Client: The target is a NifB/NifX family molybdenum-iron cluster-binding protein from Cerasicoccus: MTITQNIHRLAVPVETNDGLDSKICPHFGKAPFFALVDTDGSNFECLTAESARLTGECAPIQGLTQRGCRILFGQNMGRGALLRAHEAGLLIFHAAGCRTVAEILKVHQDGLSIDLPDSALCDHHEHGHHHGHDHCECEH

The starting minibinder is: PPPKLTKEFFIEAYKNFKKNGGTLVDEDGREYELTETMQKLFKNAETDDDLYIVYERVMKKLKQQ

How does it sit?

Consultant: Every structure and outcome here is computed, not measured. The binder runs to residue 65, so higher numbers belong to the target. On binder helix 2, T37, M38 and L41 cover a hydrophobic patch around V107 and L112, K40 meets E103, and N44 hydrogen-bonds to the G97 backbone. On helix 3, D50 touches A96, while I53, R57 and K61 line the loop from L112 to P117.

Client: What does I53→P + R57→D do? I53 touches I114 and P117; R57 lies against L112 and I114 and hydrogen-bonds to the S113 backbone.

Consultant: The design ranks far worse, with no reliable placement. Proline may disrupt helix 3, and aspartate probably lacks arginine's reach.

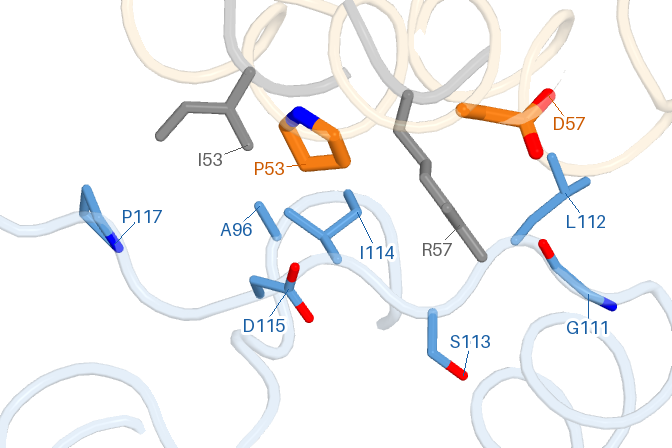
I53→P + R57→D near target S113, I114 and P117, with old side chains gray, new ones orange and target residues blue. Only one of the repeated predictions is pictured each time, with dashes for its possible hydrogen bonds; the description keeps to bonds found in a majority of the models.

Client: And L41→V + V54→L + R57→Y? Besides R57's loop contacts, L41 touches G97, V107 and L112, and V54 on helix 3 grazes I114.

Consultant: Far worse again, and the pose is uncertain. Valine may underfill the patch, or tyrosine may fit the loop poorly.

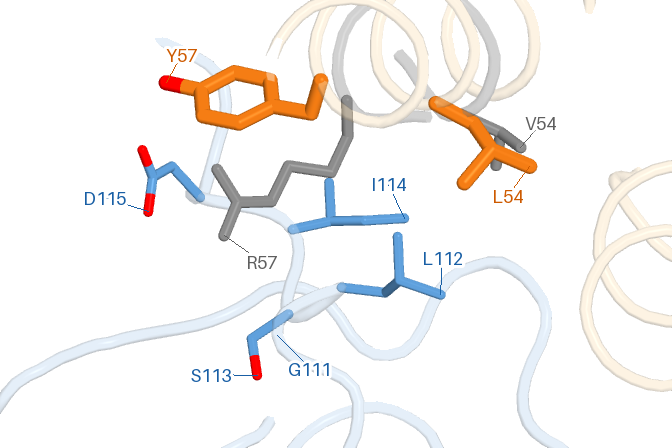
V54→L + R57→Y near target L112, S113 and I114.

Client: What about T6→S + K40→M + V54→I? Loop residue T6 has no lasting contact, K40 meets E103, and V54 grazes I114.

Consultant: This ranks far better and becomes the template, the base for further substitutions. M40 still meets E103, while S6 and I54 make no lasting contact. I53 gains H94, and R57 bonds to the H94 and A96 backbones, though some contacts lapse, including L41's with L112. The binder may seat more favorably, but no single substitution can be credited.

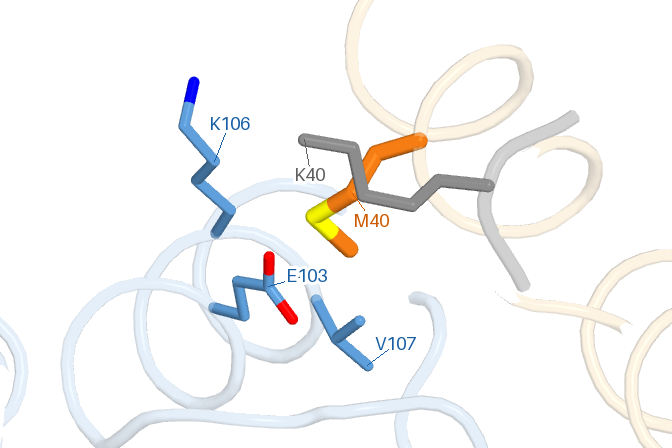
K40→M beside target E103, K106 and V107.

Client: How about L41→M, where leucine now touches G97 and V107?

Consultant: It ranks better and is carried forward. M41 keeps both contacts and adds L112 and I114, although R57 loses some backbone bonds. The longer, flexible side chain probably fills the hydrophobic patch more fully.

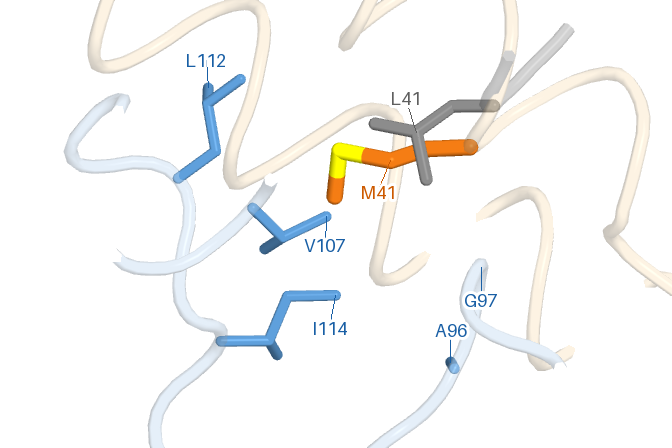
L41→M among target G97, V107, L112 and I114.

Client: And E46→T + K61→M? E46, in a loop, has no regular target partner; K61 rests on L112.

Consultant: The ranking hardly moves, so the template stays. T46 remains free, and M61 touches G111 and L112, perhaps simply standing in for lysine's hydrocarbon stem.

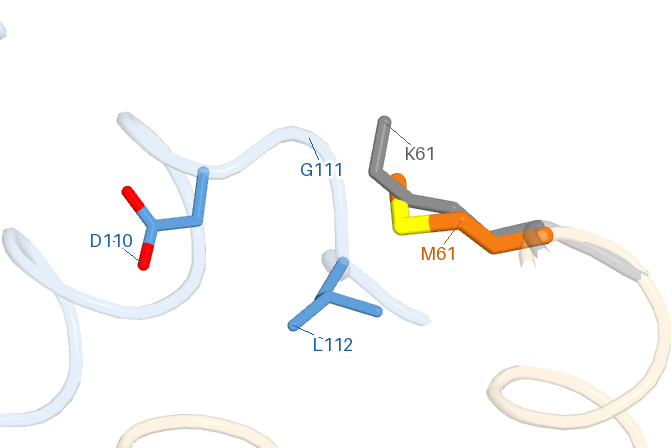
K61→M beside target G111 and L112.

Client: What of I54→L + R57→K + K61→I? I54 now touches A96, and K61 touches L112. R57 lies along L112 to I114, bonding to the G111 and S113 backbones.

Consultant: That ranks worse. L54 adds G97 and I114, but K57 loses the G111 bond, I61 only brushes the loop, and M41 loses I114. Lysine may be unable to reproduce arginine's spread of hydrogen bonds, though the other substitutions could contribute.

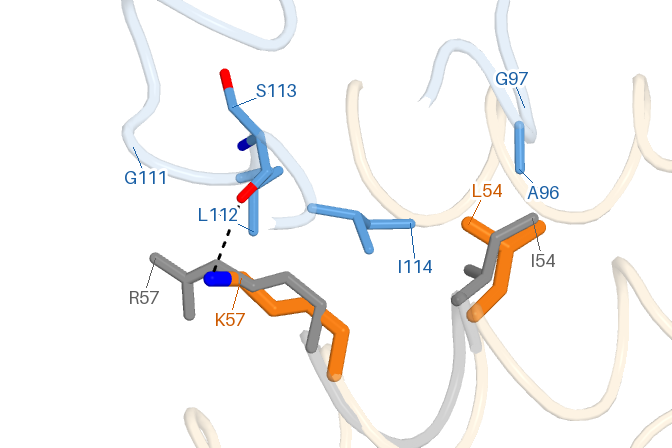
I54→L + R57→K near target A96, G111, S113 and I114.

Client: Suppose it is E46→Y + I54→M + R57→K, with E46 free, I54 on A96 and R57 on the loop?

Consultant: This design also ranks worse. Y46 hydrogen-bonds to R99 and M54 adds I114, yet the G111 bond and M41's contact with I114 disappear again. The shared lysine is a suspect, as is crowding from position 54.

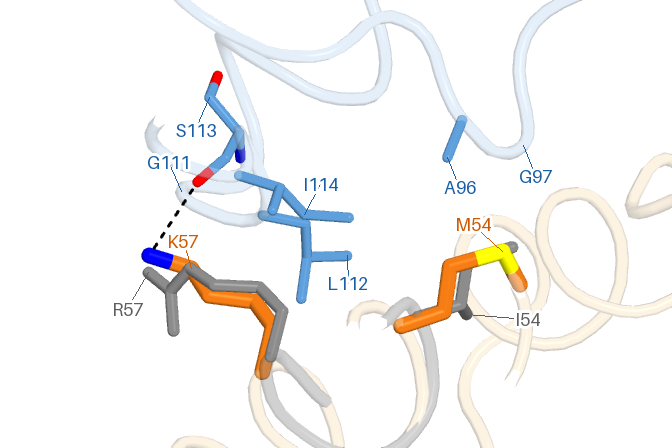
I54→M + R57→K near target A96, G111, S113 and I114.

Client: What happens with M40→R + M41→Y + N44→D? M40 meets E103, M41 fills the patch, and N44 hydrogen-bonds to R99, E103 and the G97 backbone.

Consultant: It ranks far worse, without a dependable pose. Tyrosine may be too bulky, and aspartate both lacks asparagine's donor group and could repel E103.

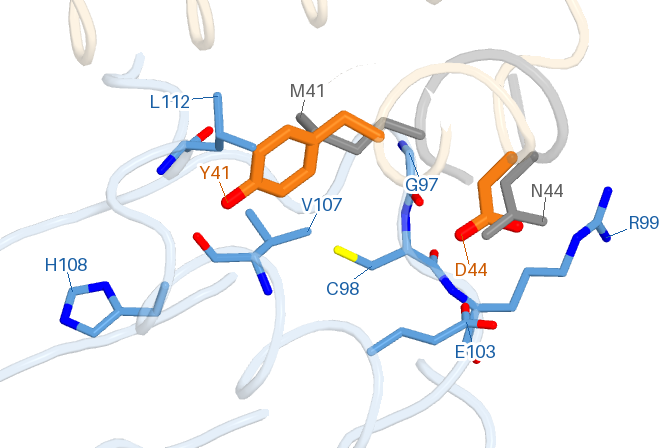
M41→Y + N44→D near target G97, R99, E103 and V107.

Client: And K7→R + I53→L? K7 on helix 1 is off the interface; I53 touches H94, A96 and I114.

Consultant: The result is about level, so neither is kept. R7 stays clear, and L53 retains H94 and I114, suggesting either hydrophobic shape serves.

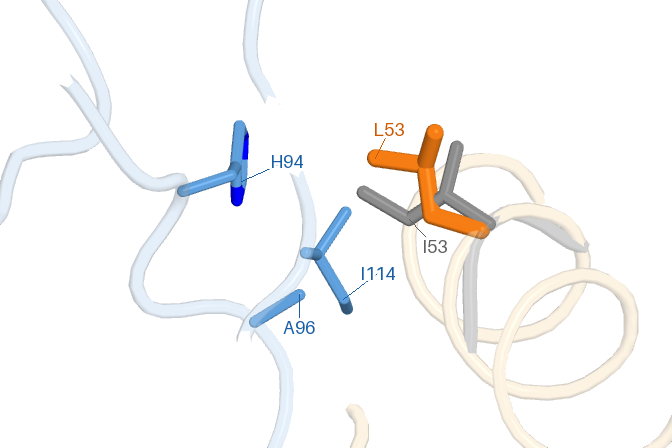
I53→L beside target H94, A96 and I114.

Client: Does M59→I matter? That helix 3 methionine has no lasting target contact.

Consultant: It ranks about the same, probably because isoleucine makes none either.

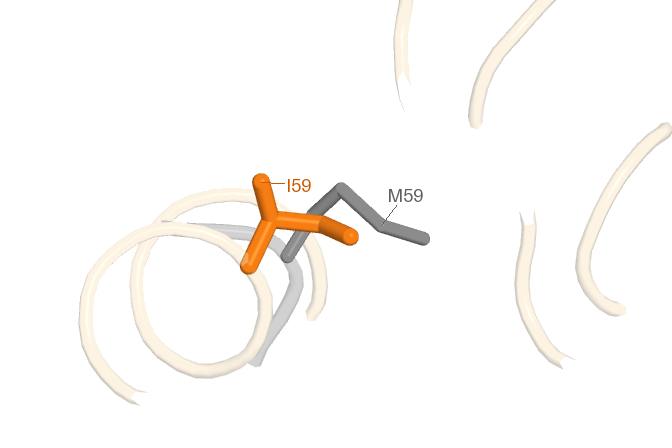
M59→I, with no target residue close enough to show.

Client: How does E46→F + I54→V + K61→G fare? E46 is free, I54 touches A96, and K61 touches L112.

Consultant: Worse than the template. F46 reaches R99, but V54 only skims G97, and G61 loses L112. Trimming both side chains likely costs packing, and glycine may loosen the helix.

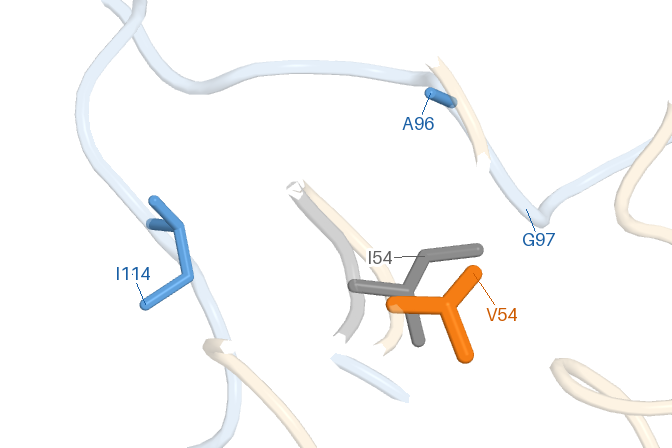
I54→V near target A96, G97 and I114.

Client: What about E46→S alone, at that free loop position?

Consultant: The ranking is essentially unchanged. Serine finds no partner either, so the glutamate seems dispensable.

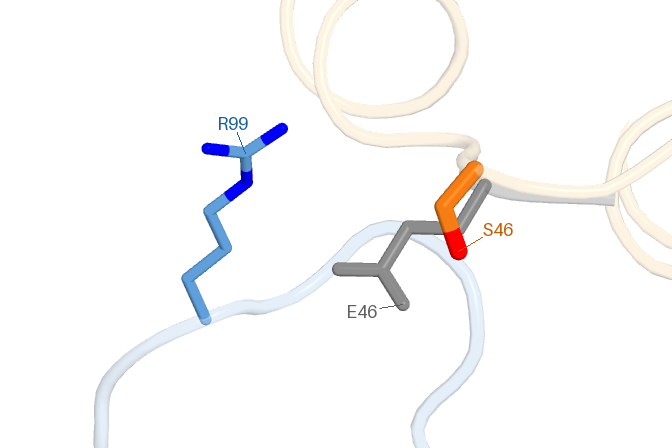
E46→S near target R99.

Client: And N16→H + Y52→R + I53→L? N16 on helix 1 and Y52 on helix 3 lie outside the interface; I53 touches H94, A96 and I114.

Consultant: This ranks better and becomes the template. H16 and R52 remain outside, L53 touches H94 and I114, and I54 gains G97. Since I53→L made little difference alongside K7→R, the other two may help indirectly, but the contacts don't show how.

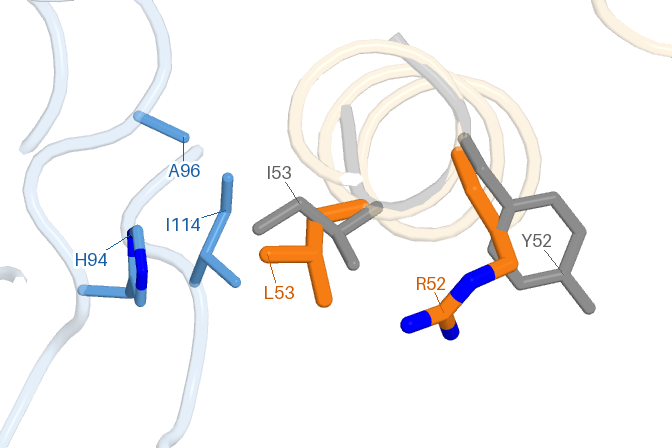
Y52→R + I53→L with target H94, A96 and I114.

Client: What does N44→E do, given asparagine's bonds to G97, R99 and E103?

Consultant: By itself it ranks far worse, leaving no trustworthy pose. Glutamate might seem to suit R99, but it is longer, cannot donate a side-chain hydrogen bond, and probably repels E103.

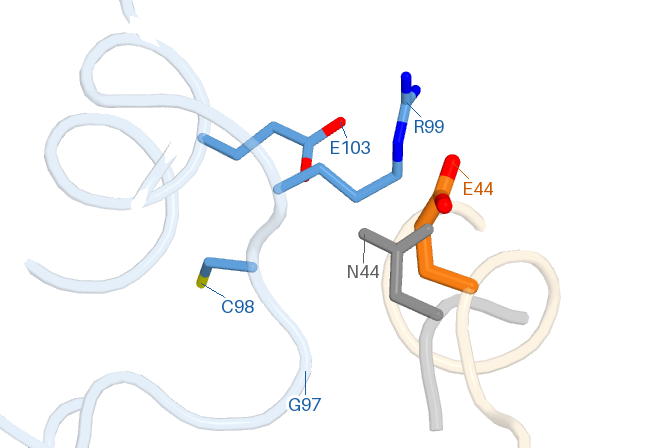
N44→E near target G97, R99 and E103.

Client: And K7→R + E27→Q? Neither K7 nor loop residue E27 engages the target.

Consultant: That ranks about level, and the template stands. Both replacements also stay off the interface, which probably explains it.

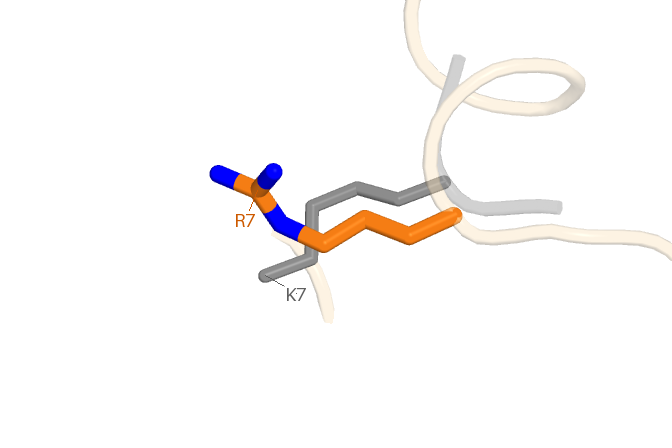
K7→R, with no target residue nearby.

Client: How about K15→R + F42→L? These sit on helices 1 and 2, without regular target contacts.

Consultant: The design ranks better, and both are kept. Neither new residue engages the target, although L53 now reaches P117. A subtle repacking of the binder is possible, but the cause is unclear.

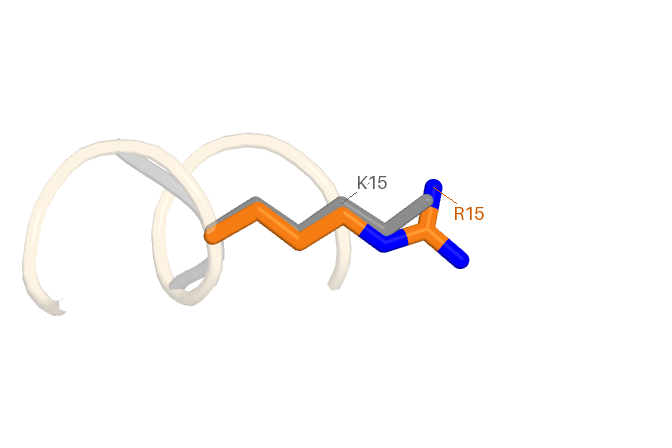
K15→R, with no target residue in range.

Client: What about K43→R + L53→K? K43 on helix 2 grazes R99; L53 touches H94, I114 and P117.

Consultant: There is no real change in rank, so neither is adopted. R43 has no lasting contact, while K53 keeps H94 and I114, presumably through its hydrocarbon stem.

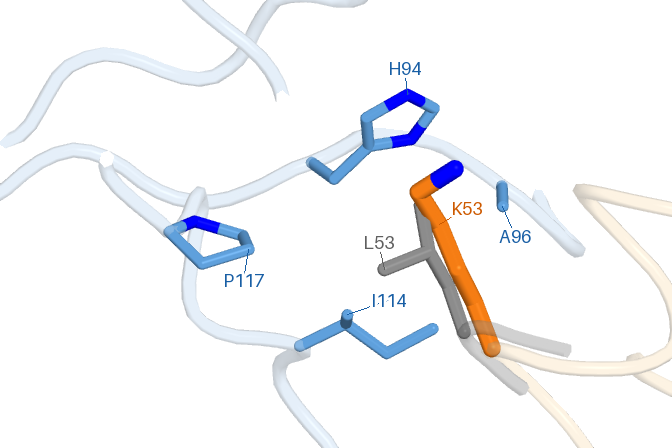
L53→K beside target H94, I114 and P117.

Client: Which design is best overall?

Consultant: The one carrying T6→S + K15→R + N16→H + K40→M + L41→M + F42→L + Y52→R + I53→L + V54→I. It ranks far better than the start, with a confidently predicted interface: PPPKLSKEFFIEAYRHFKKNGGTLVDEDGREYELTETMQMMLKNAETDDDLRLIYERVMKKLKQQ

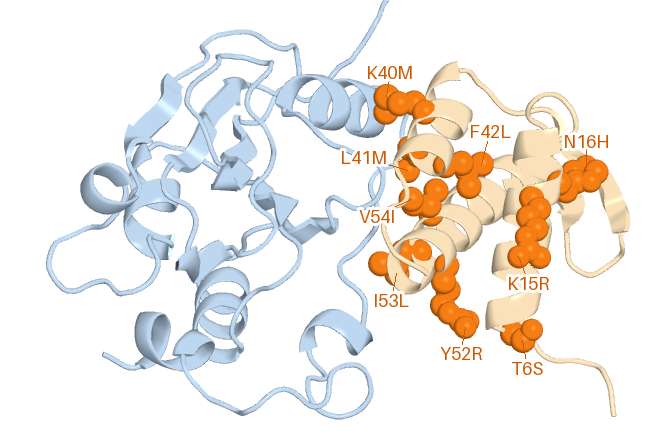
The final complex, with the target pale blue, the binder pale orange and side chains that differ from the start as orange spheres.

Client: So what does this target want from a binder?

Consultant: The predictions favor two helices covering V107, L112 and I114, with hydrogen bonds around that patch. On helix 2, the clearest preferences are flexible, hydrophobic methionine at 41 and asparagine's neutral amide at 44. T37 bonds to D110 and M38 covers L112, though neither is varied. M40 lies against E103, but its benefit is never isolated.

On helix 3, they favor arginine at 57 for the G111 and S113 backbones, and isoleucine at 54 against A96 and G97, both judged from combined substitutions. Position 53 accepts isoleucine, leucine or lysine, and 61 accepts lysine or methionine, suggesting that hydrocarbon contact is what matters there.

They argue against acidic residues at 44 and, less directly, against valine or tyrosine at 41, replacing R57, or putting proline or glycine in helix 3. Extra contacts alone are no guarantee: both designs reaching R99 from position 46 rank worse, while some substitutions outside the interface improve the ranking.